# Antibody substitutions against a MoaD/ThiS family protein

Target, a MoaD/ThiS family protein from a Chloroflexota bacterium: MAGSRQRGPMSGNLTVFVPIGMRPLTGGLRTVSASGATISQVIDDLESRYPGFHMSLVEEGRLKSSLTIAVNSVEQPLGLLARVPKGAEIHIIQAMAGGKC

Starting antibody Fv, numbered sequentially along each chain: VH: QVQLQQPGAELVRPGASVKLSCKASGYTFTDHFMNWFKQRPDQGLEWIGRIYPGNGVAHYNQKFKDKAILTVDRSSSTAYMQLSSLTSEDSAVYYCTRAVDIDYSVYVFDYWGQGTSVTVSS VL: DVVMTQTPLSLPVSLGDQASISCRSSQTLLDTDGDNGLHWYLQKPGQSPKLLIYKASNLDSGVPDRFSGSGSGTDFTLKISRVEAEDLGVYFCSQDFHDDVTFGGGTKLEIK

The predicted pose of the binder on its target:
């Protein structure tokens, strides 16, 4: 992994549901394909095709505290370290106003 | 109050290009997608594409990807659509409209420009 | 490609009549949260479209309650309980659930 880079679209077997606040990064696309075995790798894949995803999702090497990641409808408390099974649906969930922040 | 100002009419010749403007006021221009539509009398509304003024990222209806180019000028709060290689099929009213999200769930078009009538004639 | 089909194309009515307009989508518009990405607009003669109903059944601010919307998935209906002269124009359904925005062909509401 460290010595090679996958360029261009891989036929992604993952579907990422983009929250409405981040759809400016994708030109308004609600879902995008992705690949990766962990959420961190999925974010790297998204960043390579949609600049700005890493800054929107990650702060100081961790998933932003205002965000939750669900994999196949199961929230993932491990954040960036969470494993992603093949063919998974990933939801990026942003906390609403009115929460603690 | 939100306004989208479009010129009323453009007369152009076949084969030329035209750059249509949509000047926004009354809201933060960089915070909302701007969408463009084509309307001919017998064909209803066709979505051309959208652009996010905050970052300039656009997405196009595949039908229009070789016809239209969307840009913005953030300093003047103005969105532009350039139409190229004009033919009589491009004669239409073109609208710009602001998208607003509802409940973090959907986009709707809450404010529309008055439309620019483009006529392509020899 | 999502195809939006409206029926009828023209709907002549008398003032005070009930009107009903159908919109059918070639693909589901229902998301996993139970929201439908289906909206209704009215374009009065010489004007730009105006939002009436969002997410299939929610009236936009200032829209009279004689308007209602219903349906889910692929089949949607807009109803006007008592048509008034100000309701005349072309009604469009639209979807934004899929990546491209698609409008129906329109239904012209007109007085007989």
């Amino acid at each position: 992994m460290a010595g090679s880079r996958q360029r261009g679209p891989m036929s992604g077997n993952l579907t990422v549901f983009v929250p409405i606040g981040m759809r400016p990064l994708t030109g308004g696309l609600r879902t995008v394909s992705a690949s990766g075995a962990t959420i961190s790798q999925v974010i790297d894949d998204l960043e390579s095709r949609y600049p700005g995803f890493h800054m929107s999702l990650v702060e100081e090497g961790r998933l932003k505290s205002s965000l939750t990641i669900a994999v196949n409808s199961v929230e993932q408390p491990l954040g960036l370290l969470a494993r992603v099974p093949k063919g998974a649906e990933i939801h990026i969930i942003q906390a609403m106003a009115g929460g603690k922040c | 109050q939100v306004q989208l100002q479009q010129p009323g009419a453009e007369l152009v010749r076949p084969g030329a290009s035209v750059k249509l403007s949509c000047k926004a006021s009354g809201y933060t221009f960089t915070d909302h997608f701007m969408n463009w539509f084509k309307q001919r009398p017998d064909q209803g509304l066709e979505w051309i594409g959208r652009i996010y003024p905050g970052n300039g990222v656009a997405h196009y209806n595949q039908k229009f990807k070789d016809k239209a180019i969307l840009t913005v000028d953030r300093s003047s709060s103005t969105a532009y659509m350039q139409l190229s290689s004009l033919t009589s099929e491009d004669s239409a009213v073109y609208y710009c409209t602001r998208a607003v999200d509802i409940d973090y769930s959907v986009y709707v078009f809450d404010y529309w420009g008055q439309g620019t009538s483009v006529t392509v004639s020899s | 490609d999502v195809v939006m089909t409206q029926t009828p194309l023209s709907l002549p009515v008398s003032l005070g009549d009930q009107a009903s307009i159908s919109c059918r989508s070639s693909q589901t518009l229902l998301d996993t949260d139970g929201d439908n990405g289906l909206h209704w607009y009215l374009q009065k003669p010489g004007q730009s479209p105006k939002l009436l109903i969002y997410k299939a059944s929610n009236l936009d601010s200032g829209v009279p309650d004689r308007f209602s919307g219903s349906g889910s998935g692929t089949d949607f209906t807009l109803k006007i309980s008592r048509v008034e002269a100000e309701d005349l124009g072309v009604y469009f359904c639209s979807q934004d659930f899929h990546d491209d925005v698609t409008f129906g062909g329109g239904t012209k509401l007109e007085i007989k």

Every structure and outcome here is a prediction, and none rests on measured binding.

## The CDR3 loops and their neighbours

Q: How would you characterise the predicted effect of heavy-chain S105R/Y107K with light-chain F97L?

A: Very unfavourable, so the starting design remains the template, the best design so far. In it, heavy-chain Tyr107 packs against target Ile20 and hydrogen-bonds to its backbone, heavy-chain Ser105 grazes target Ile20 and Arg23, and light-chain Phe97 rests on target Arg30. This candidate has no reliable pose. Its added positive charges may suit this arginine-bearing surface poorly.

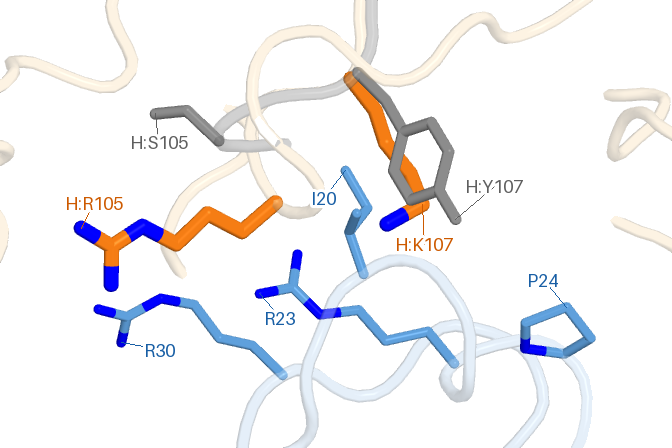
Heavy-chain Y107K and S105R overlaid on the earlier pose near target Ile20, Arg23, Pro24 and Arg30, with old side chains gray, new ones orange and target residues blue. In every panel, a dashed line is a polar contact in that particular model; only those that persist from model to model count as bonds in the text.

Q: Is heavy-chain R50K with light-chain F97W likely to make the antibody stickier?

A: No, it is predicted to be far less sticky. Heavy-chain Arg50, in CDR-H2, hydrogen-bonds to the backbone of target Gly27 and Gly28. Lysine keeps the charge but lacks arginine's reach and forked tip, while tryptophan adds bulk beside target Arg30. Either could explain why no dependable pose emerges.

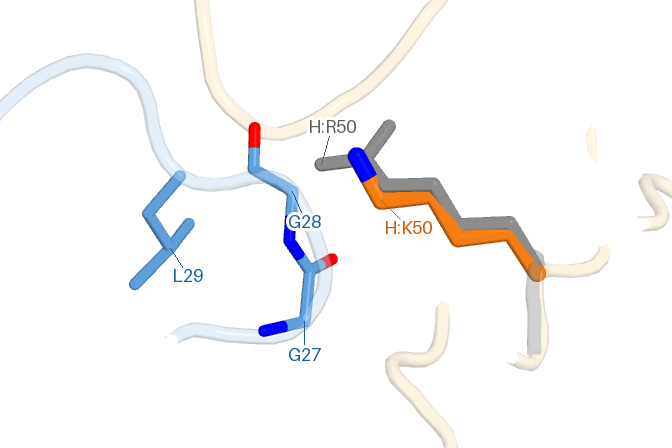
Heavy-chain R50K overlaid on the earlier pose beside target Gly27, Gly28 and Leu29.

Q: Can heavy-chain Y104S with light-chain T32I out-bind the template?

A: Yes, it is predicted to, and it becomes the new template. Heavy-chain Tyr104 lies against target Ile20 and Met96, whereas serine only brushes Ile20. In CDR-L1, light-chain Thr32 has no steady contact, but isoleucine packs against target His91. That nonpolar contact may help, though the substitutions cannot be credited separately. The gain comes despite heavy-chain Arg50 losing its hydrogen bond to target Gly28.

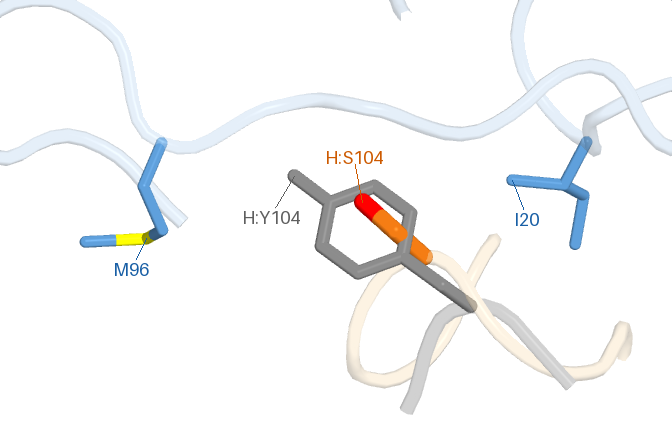
Heavy-chain Y104S beside target Ile20 and Met96.

Q: Imagine the template changed only by heavy-chain S104G/Y107N. How would its affinity compare?

A: Predicted affinity is much lower, and the binding position is uncertain. Heavy-chain Ser104 offers little contact to lose, but glycine may loosen CDR-H3. Asparagine can form hydrogen bonds, yet lacks the broad ring that heavy-chain Tyr107 lays against target Ile20.

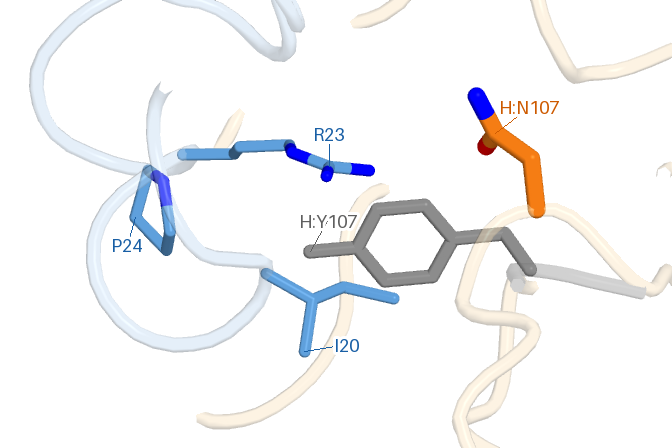
Heavy-chain Y107N overlaid on the earlier pose near target Ile20, Arg23 and Pro24.

Q: Does light-chain I32Y/D99W leave binding intact?

A: No, predicted binding is severely impaired. In the template, light-chain Ile32 touches target His91, while light-chain Asp99 packs against target Leu29 and hydrogen-bonds to the Arg30 backbone. The candidate has no trustworthy pose. Two large rings may crowd these sites, and tryptophan cannot accept a hydrogen bond as aspartate does.

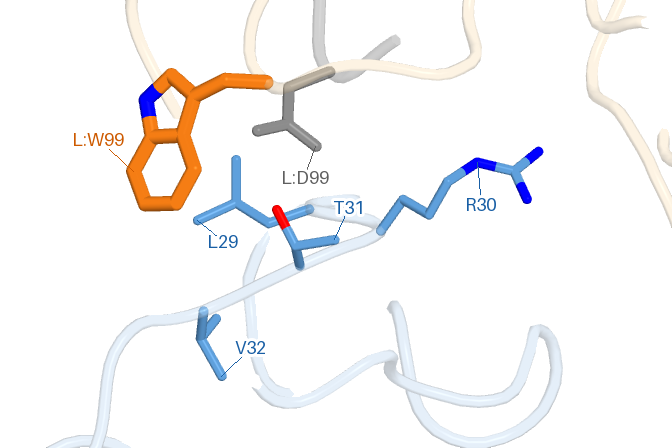
Light-chain D99W near target Leu29, Arg30, Thr31 and Val32.

Q: A basic question: what does heavy-chain Y107Q with light-chain F97Q do to affinity?

A: It reduces predicted affinity, though less drastically than the earlier setbacks. Flexible amides replace the rings lying against target Ile20 and Arg30, and the pose becomes doubtful. Lost packing is a plausible cause, but the pair does not show which ring matters.

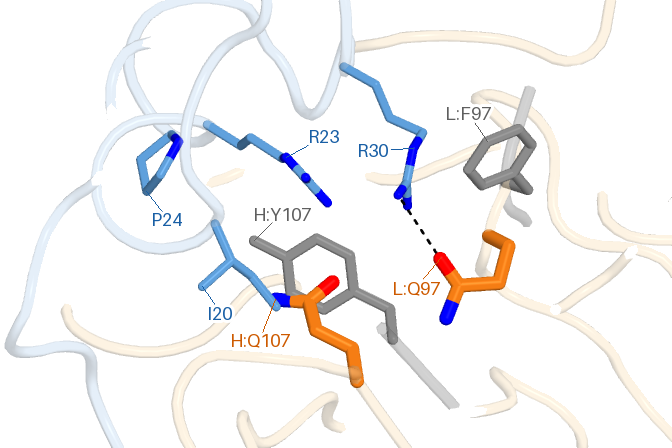
Heavy-chain Y107Q and light-chain F97Q near target Ile20, Arg23, Pro24 and Arg30.

## Around the target's Pro24 and Gly27

Q: What is the predicted effect of heavy-chain F33Y with light-chain D99G?

A: Binding suffers badly, with no settled pose. Heavy-chain Phe33, in CDR-H1, covers target Arg23, Pro24, Gly27 and Gly28, where an added hydroxyl may find neither room nor a partner. Glycine also removes the light-chain side chain that meets target Leu29 and Arg30.

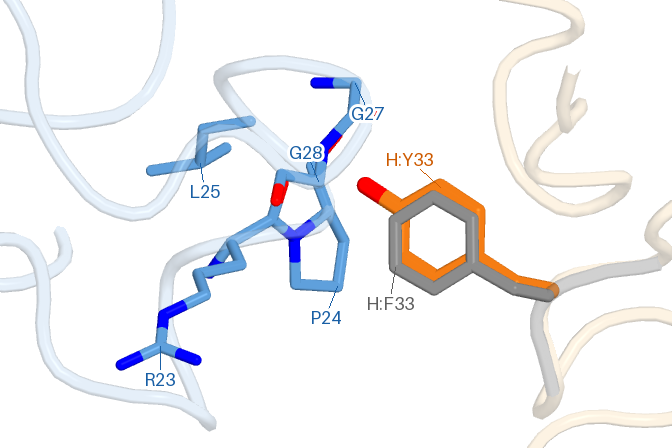
Heavy-chain F33Y overlaid on the earlier pose near target Arg23, Pro24, Leu25, Gly27 and Gly28.

Q: Is heavy-chain Y52N/Y107P likely to give a stickier antibody?

A: No, the prediction is a far less sticky one that cannot be placed with confidence. Heavy-chain Tyr52 rests on target Pro24, and asparagine lacks the aromatic face that suits a proline ring. Proline at heavy-chain 107 removes the tyrosine that meets target Ile20 and may also bend CDR-H3.

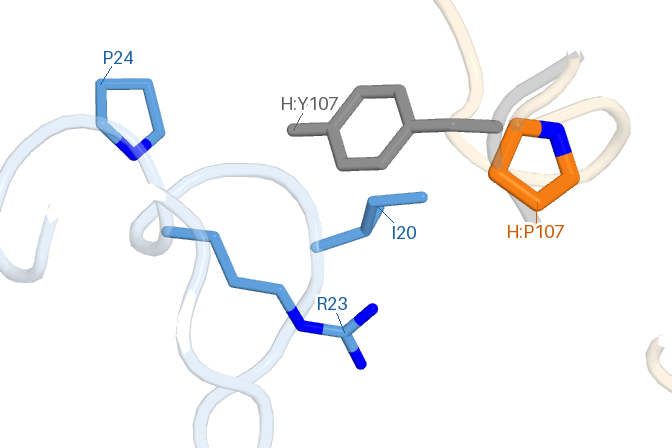
Heavy-chain Y107P overlaid on the earlier pose near target Ile20, Arg23 and Pro24.

Q: Can heavy-chain R50N with light-chain F97L out-bind the template?

A: No, it is predicted to fall far short. Asparagine is probably too short to reproduce heavy-chain Arg50's hydrogen bond to target Gly27 and its packing against Gly28. Leucine also replaces the ring beside target Arg30, and without a reliable pose the blame cannot be divided.

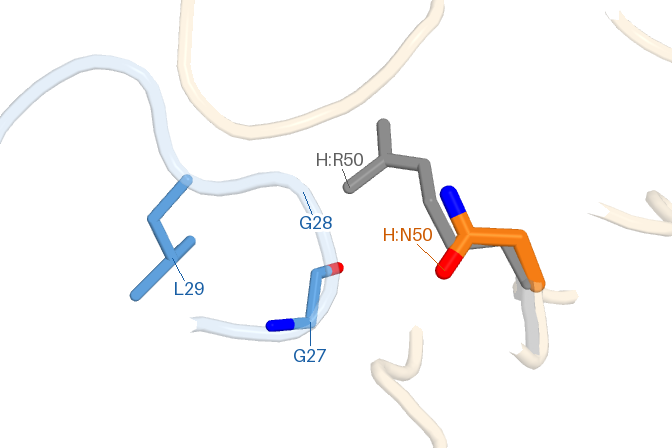
Heavy-chain R50N overlaid on the earlier pose beside target Gly27, Gly28 and Leu29.

Q: Suppose only heavy-chain Y52I and light-chain I32L are introduced. How would affinity compare?

A: Predicted affinity is far below the template's, and the pose is unresolved. Both new residues are hydrophobic, so shape may be the issue: isoleucine offers target Pro24 no flat ring, and leucine branches differently from the isoleucine touching target His91.

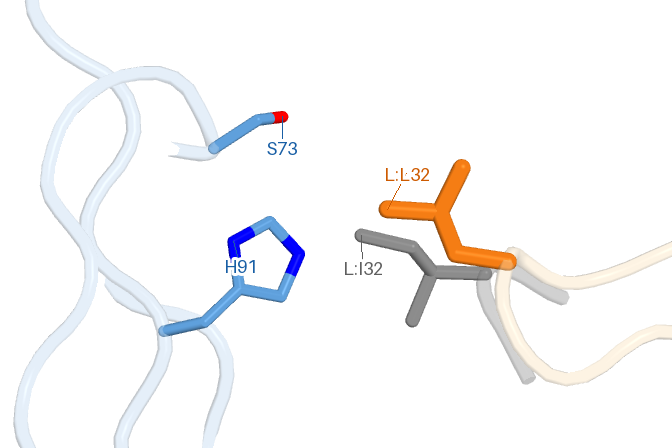
Light-chain I32L overlaid on the earlier pose near target Ser73 and His91.

Q: Does binding survive heavy-chain N55M with light-chain F97Q?

A: No, it is predicted to be greatly weakened, with no clear pose. Heavy-chain Asn55 hydrogen-bonds to the backbone of target Pro24, a role methionine's side chain is poorly equipped for. The light-chain packing against target Arg30 changes too, so the asparagine's importance is only an inference.

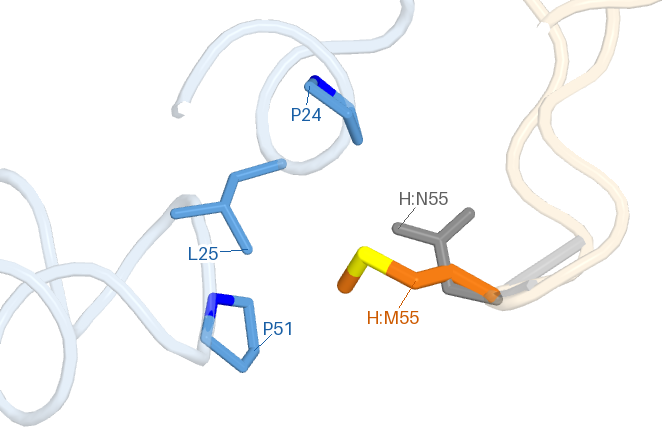
Heavy-chain N55M overlaid on the earlier pose near target Pro24, Leu25 and Pro51.

Q: What does heavy-chain R50A/S105P/Y107D do to affinity?

A: It sharply reduces predicted affinity and leaves the pose in doubt. Alanine cannot supply the side-chain hydrogen bond to target Gly27, and aspartate puts a charge where tyrosine covers hydrophobic target Ile20. Proline replaces a serine that skims target Ile20, Arg23 and Arg30, and may distort the loop.

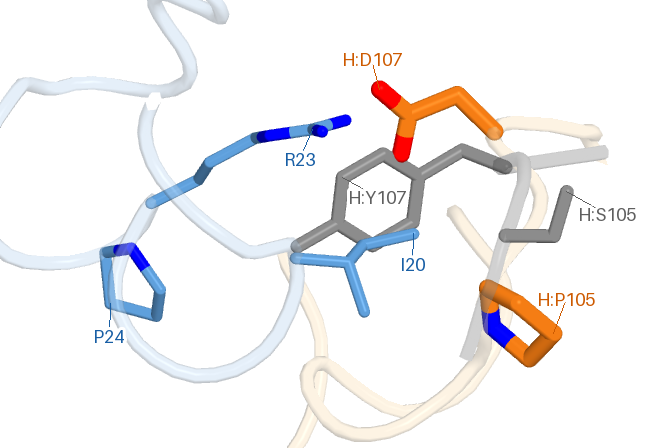
Heavy-chain Y107D and S105P overlaid on the earlier pose near target Ile20, Arg23 and Pro24.

Q: How would you characterise heavy-chain F33L with light-chain F97A?

A: Very favourable: predicted binding improves greatly, and this candidate becomes the template. Heavy-chain Leu33 keeps phenylalanine's contacts with target Pro24 and Gly27 but drops Arg23 and Gly28. Light-chain Ala97 trades ring packing on target Arg30 for a hydrogen bond from its own backbone.

The pose shifts. Heavy-chain Arg50 regains its bond to target Gly28, heavy-chain Tyr52 reaches target Leu25, and heavy-chain Asn55 moves its bond from the target's Pro24 backbone to Leu25's. Heavy-chain His59 leaves target Gly27, and light-chain Ile32 leaves target His91. Smaller side chains may let the antibody seat better, though neither substitution is tested alone.

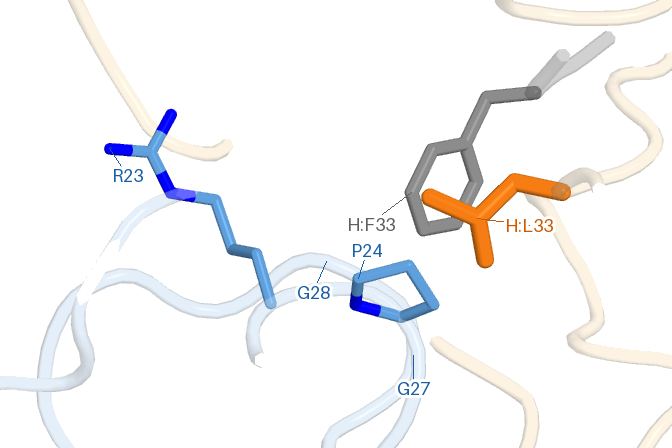
Heavy-chain F33L near target Arg23, Pro24, Gly27 and Gly28.

## The heavy-chain loops

Q: Is heavy-chain L33R/S104T likely to add stickiness?

A: No, the antibody is predicted to be much less sticky and lacks a credible pose. Arginine brings a long, charged chain to leucine's nonpolar contact with target Pro24 and Gly27, probably a poor match. Threonine adds a branch to a serine that only grazes target Ile20, with unknown effect.

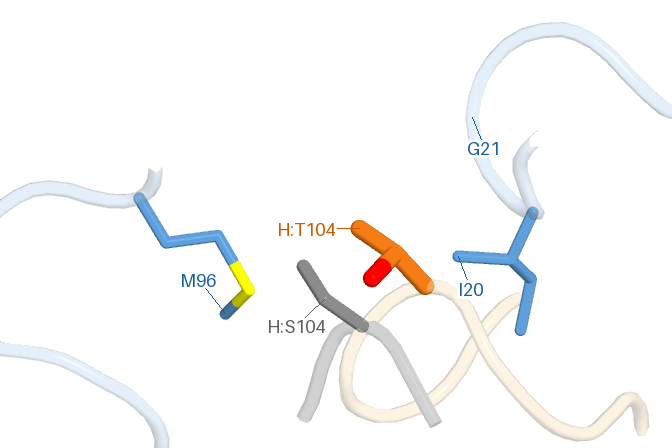
Heavy-chain S104T overlaid on the earlier pose near target Ile20, Gly21 and Met96.

Q: Can heavy-chain L33Y/V106F out-bind the template?

A: No, its predicted binding falls well short. Tyrosine returns a large ring to the site by target Pro24 and Gly27, while phenylalanine enlarges a valine that lightly touches target Ile20. Crowding could explain the absence of a stable predicted pose.

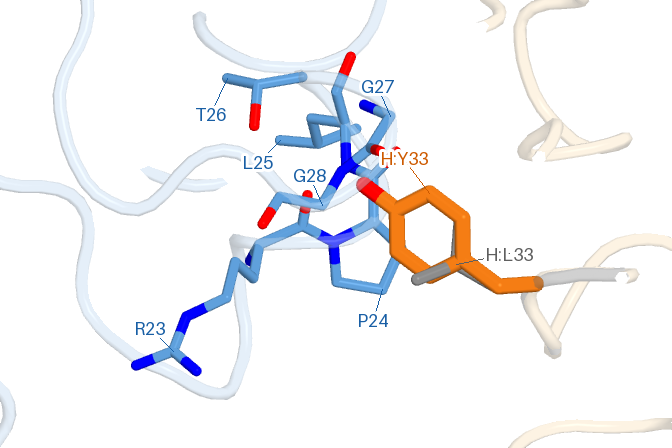
Heavy-chain L33Y overlaid on the earlier pose along target Arg23 through Gly28.

Q: Imagine a version differing only by heavy-chain I102D/D103W/F109L. How would its affinity compare?

A: Predicted affinity is much higher, and it takes over as the template. None of the three original CDR-H3 residues has a steady target contact. Afterwards, heavy-chain Asp102 brushes target Ile20, Trp103 brushes target Ile20 and Gly98, and Leu109 still makes no steady contact.

These light touches hardly explain the gain, which may come from a reshaped loop. Heavy-chain Val106 now packs against target Ile20 and Pro24. Heavy-chain Tyr107 gives up its packing and hydrogen bond with target Ile20 to lie against Arg23, and light-chain His98 loses a backbone hydrogen bond to target Arg30.

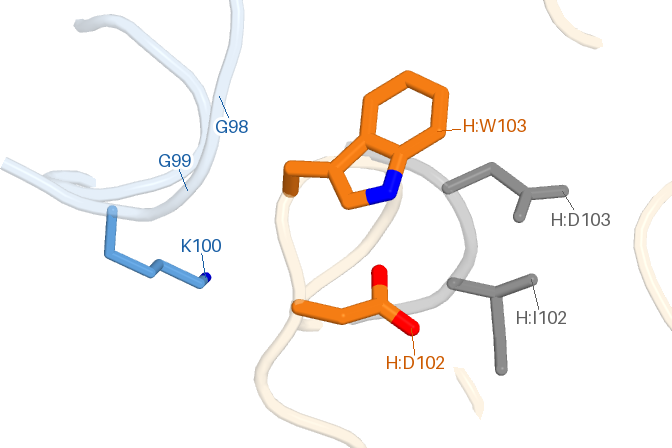
Heavy-chain D103W and I102D near target Gly98, Gly99 and Lys100, with the old binder overlaid on the new pose.

Q: Does heavy-chain Y52G/N55Y leave binding intact?

A: No, predicted binding is heavily impaired and the pose is unreliable. Glycine removes the ring covering target Pro24 and Leu25. Tyrosine is probably too long to reproduce heavy-chain Asn55's hydrogen bonds to the backbone of target Leu25 and Pro51.

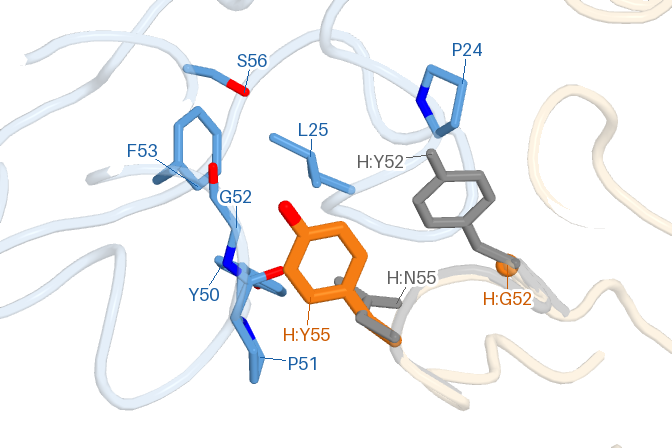
Heavy-chain N55Y and Y52G overlaid on the earlier pose near target Pro24, Leu25, Tyr50 and Pro51.

Q: And what does heavy-chain R50H/Y52F/S104G do to affinity?

A: It lowers predicted affinity steeply, leaving no convincing pose. Histidine probably cannot match arginine's reach to the backbone of target Gly27 and Gly28. Phenylalanine keeps a ring for target Pro24 and Leu25 but loses the hydroxyl, and glycine may loosen the loop near target Ile20. Their separate effects are unknown.

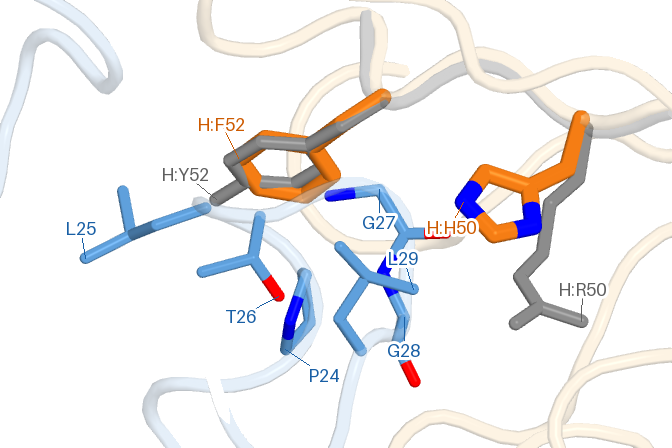
Heavy-chain R50H and Y52F overlaid on the earlier pose along target Pro24 through Leu29.

## The whole interface

The best design carries heavy-chain F33L/I102D/D103W/Y104S/F109L and light-chain T32I/F97A. It is predicted to bind far better than the start, with a confidently modelled interface.

Final sequence: VH: QVQLQQPGAELVRPGASVKLSCKASGYTFTDHLMNWFKQRPDQGLEWIGRIYPGNGVAHYNQKFKDKAILTVDRSSSTAYMQLSSLTSEDSAVYYCTRAVDDWSSVYVLDYWGQGTSVTVSS VL: DVVMTQTPLSLPVSLGDQASISCRSSQTLLDIDGDNGLHWYLQKPGQSPKLLIYKASNLDSGVPDRFSGSGSGTDFTLKISRVEAEDLGVYFCSQDAHDDVTFGGGTKLEIK

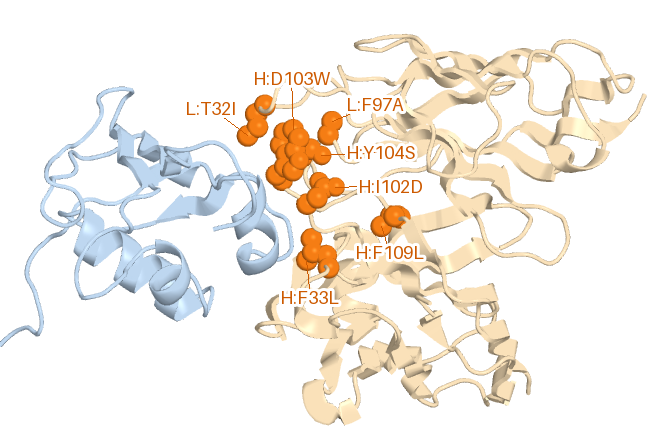
The final complex, with the target pale blue, the binder pale orange and side chains that differ from the start as orange spheres.

Q: What does this target want from a binder?

A: The predictions favor close coverage of the target from Ile20 to Arg30, with hydrogen bonds to its exposed backbone. Heavy-chain Arg50 supplies a long donor for target Gly27 and Gly28, and heavy-chain Asn55 a short amide for target Leu25 and Pro51. Nonpolar packing comes from heavy-chain Leu33, Tyr52 and Val106 around target Pro24. Heavy-chain Tyr107 lies against target Arg23, Gly28 and Arg30, hydrogen-bonding to the Gly28 backbone.

Acidic side chains suit the target's positive charges: light-chain Asp31 pairs with target Arg30, light-chain Asp33 with target Arg23, and heavy-chain Asp101 with target Lys100. Target Arg30 also receives packing from light-chain Ile32 and hydrogen bonds from light-chain Asp96, Ala97 and Asp99.

The predictions favor leucine at heavy-chain 33, serine at heavy-chain 104 and alanine at light-chain 97. They discourage tyrosine or arginine at heavy-chain 33, and replacing heavy-chain Arg50, Tyr52, Asn55, Tyr107 or light-chain Asp99. Because every candidate combines substitutions, these preferences are inferred from combinations.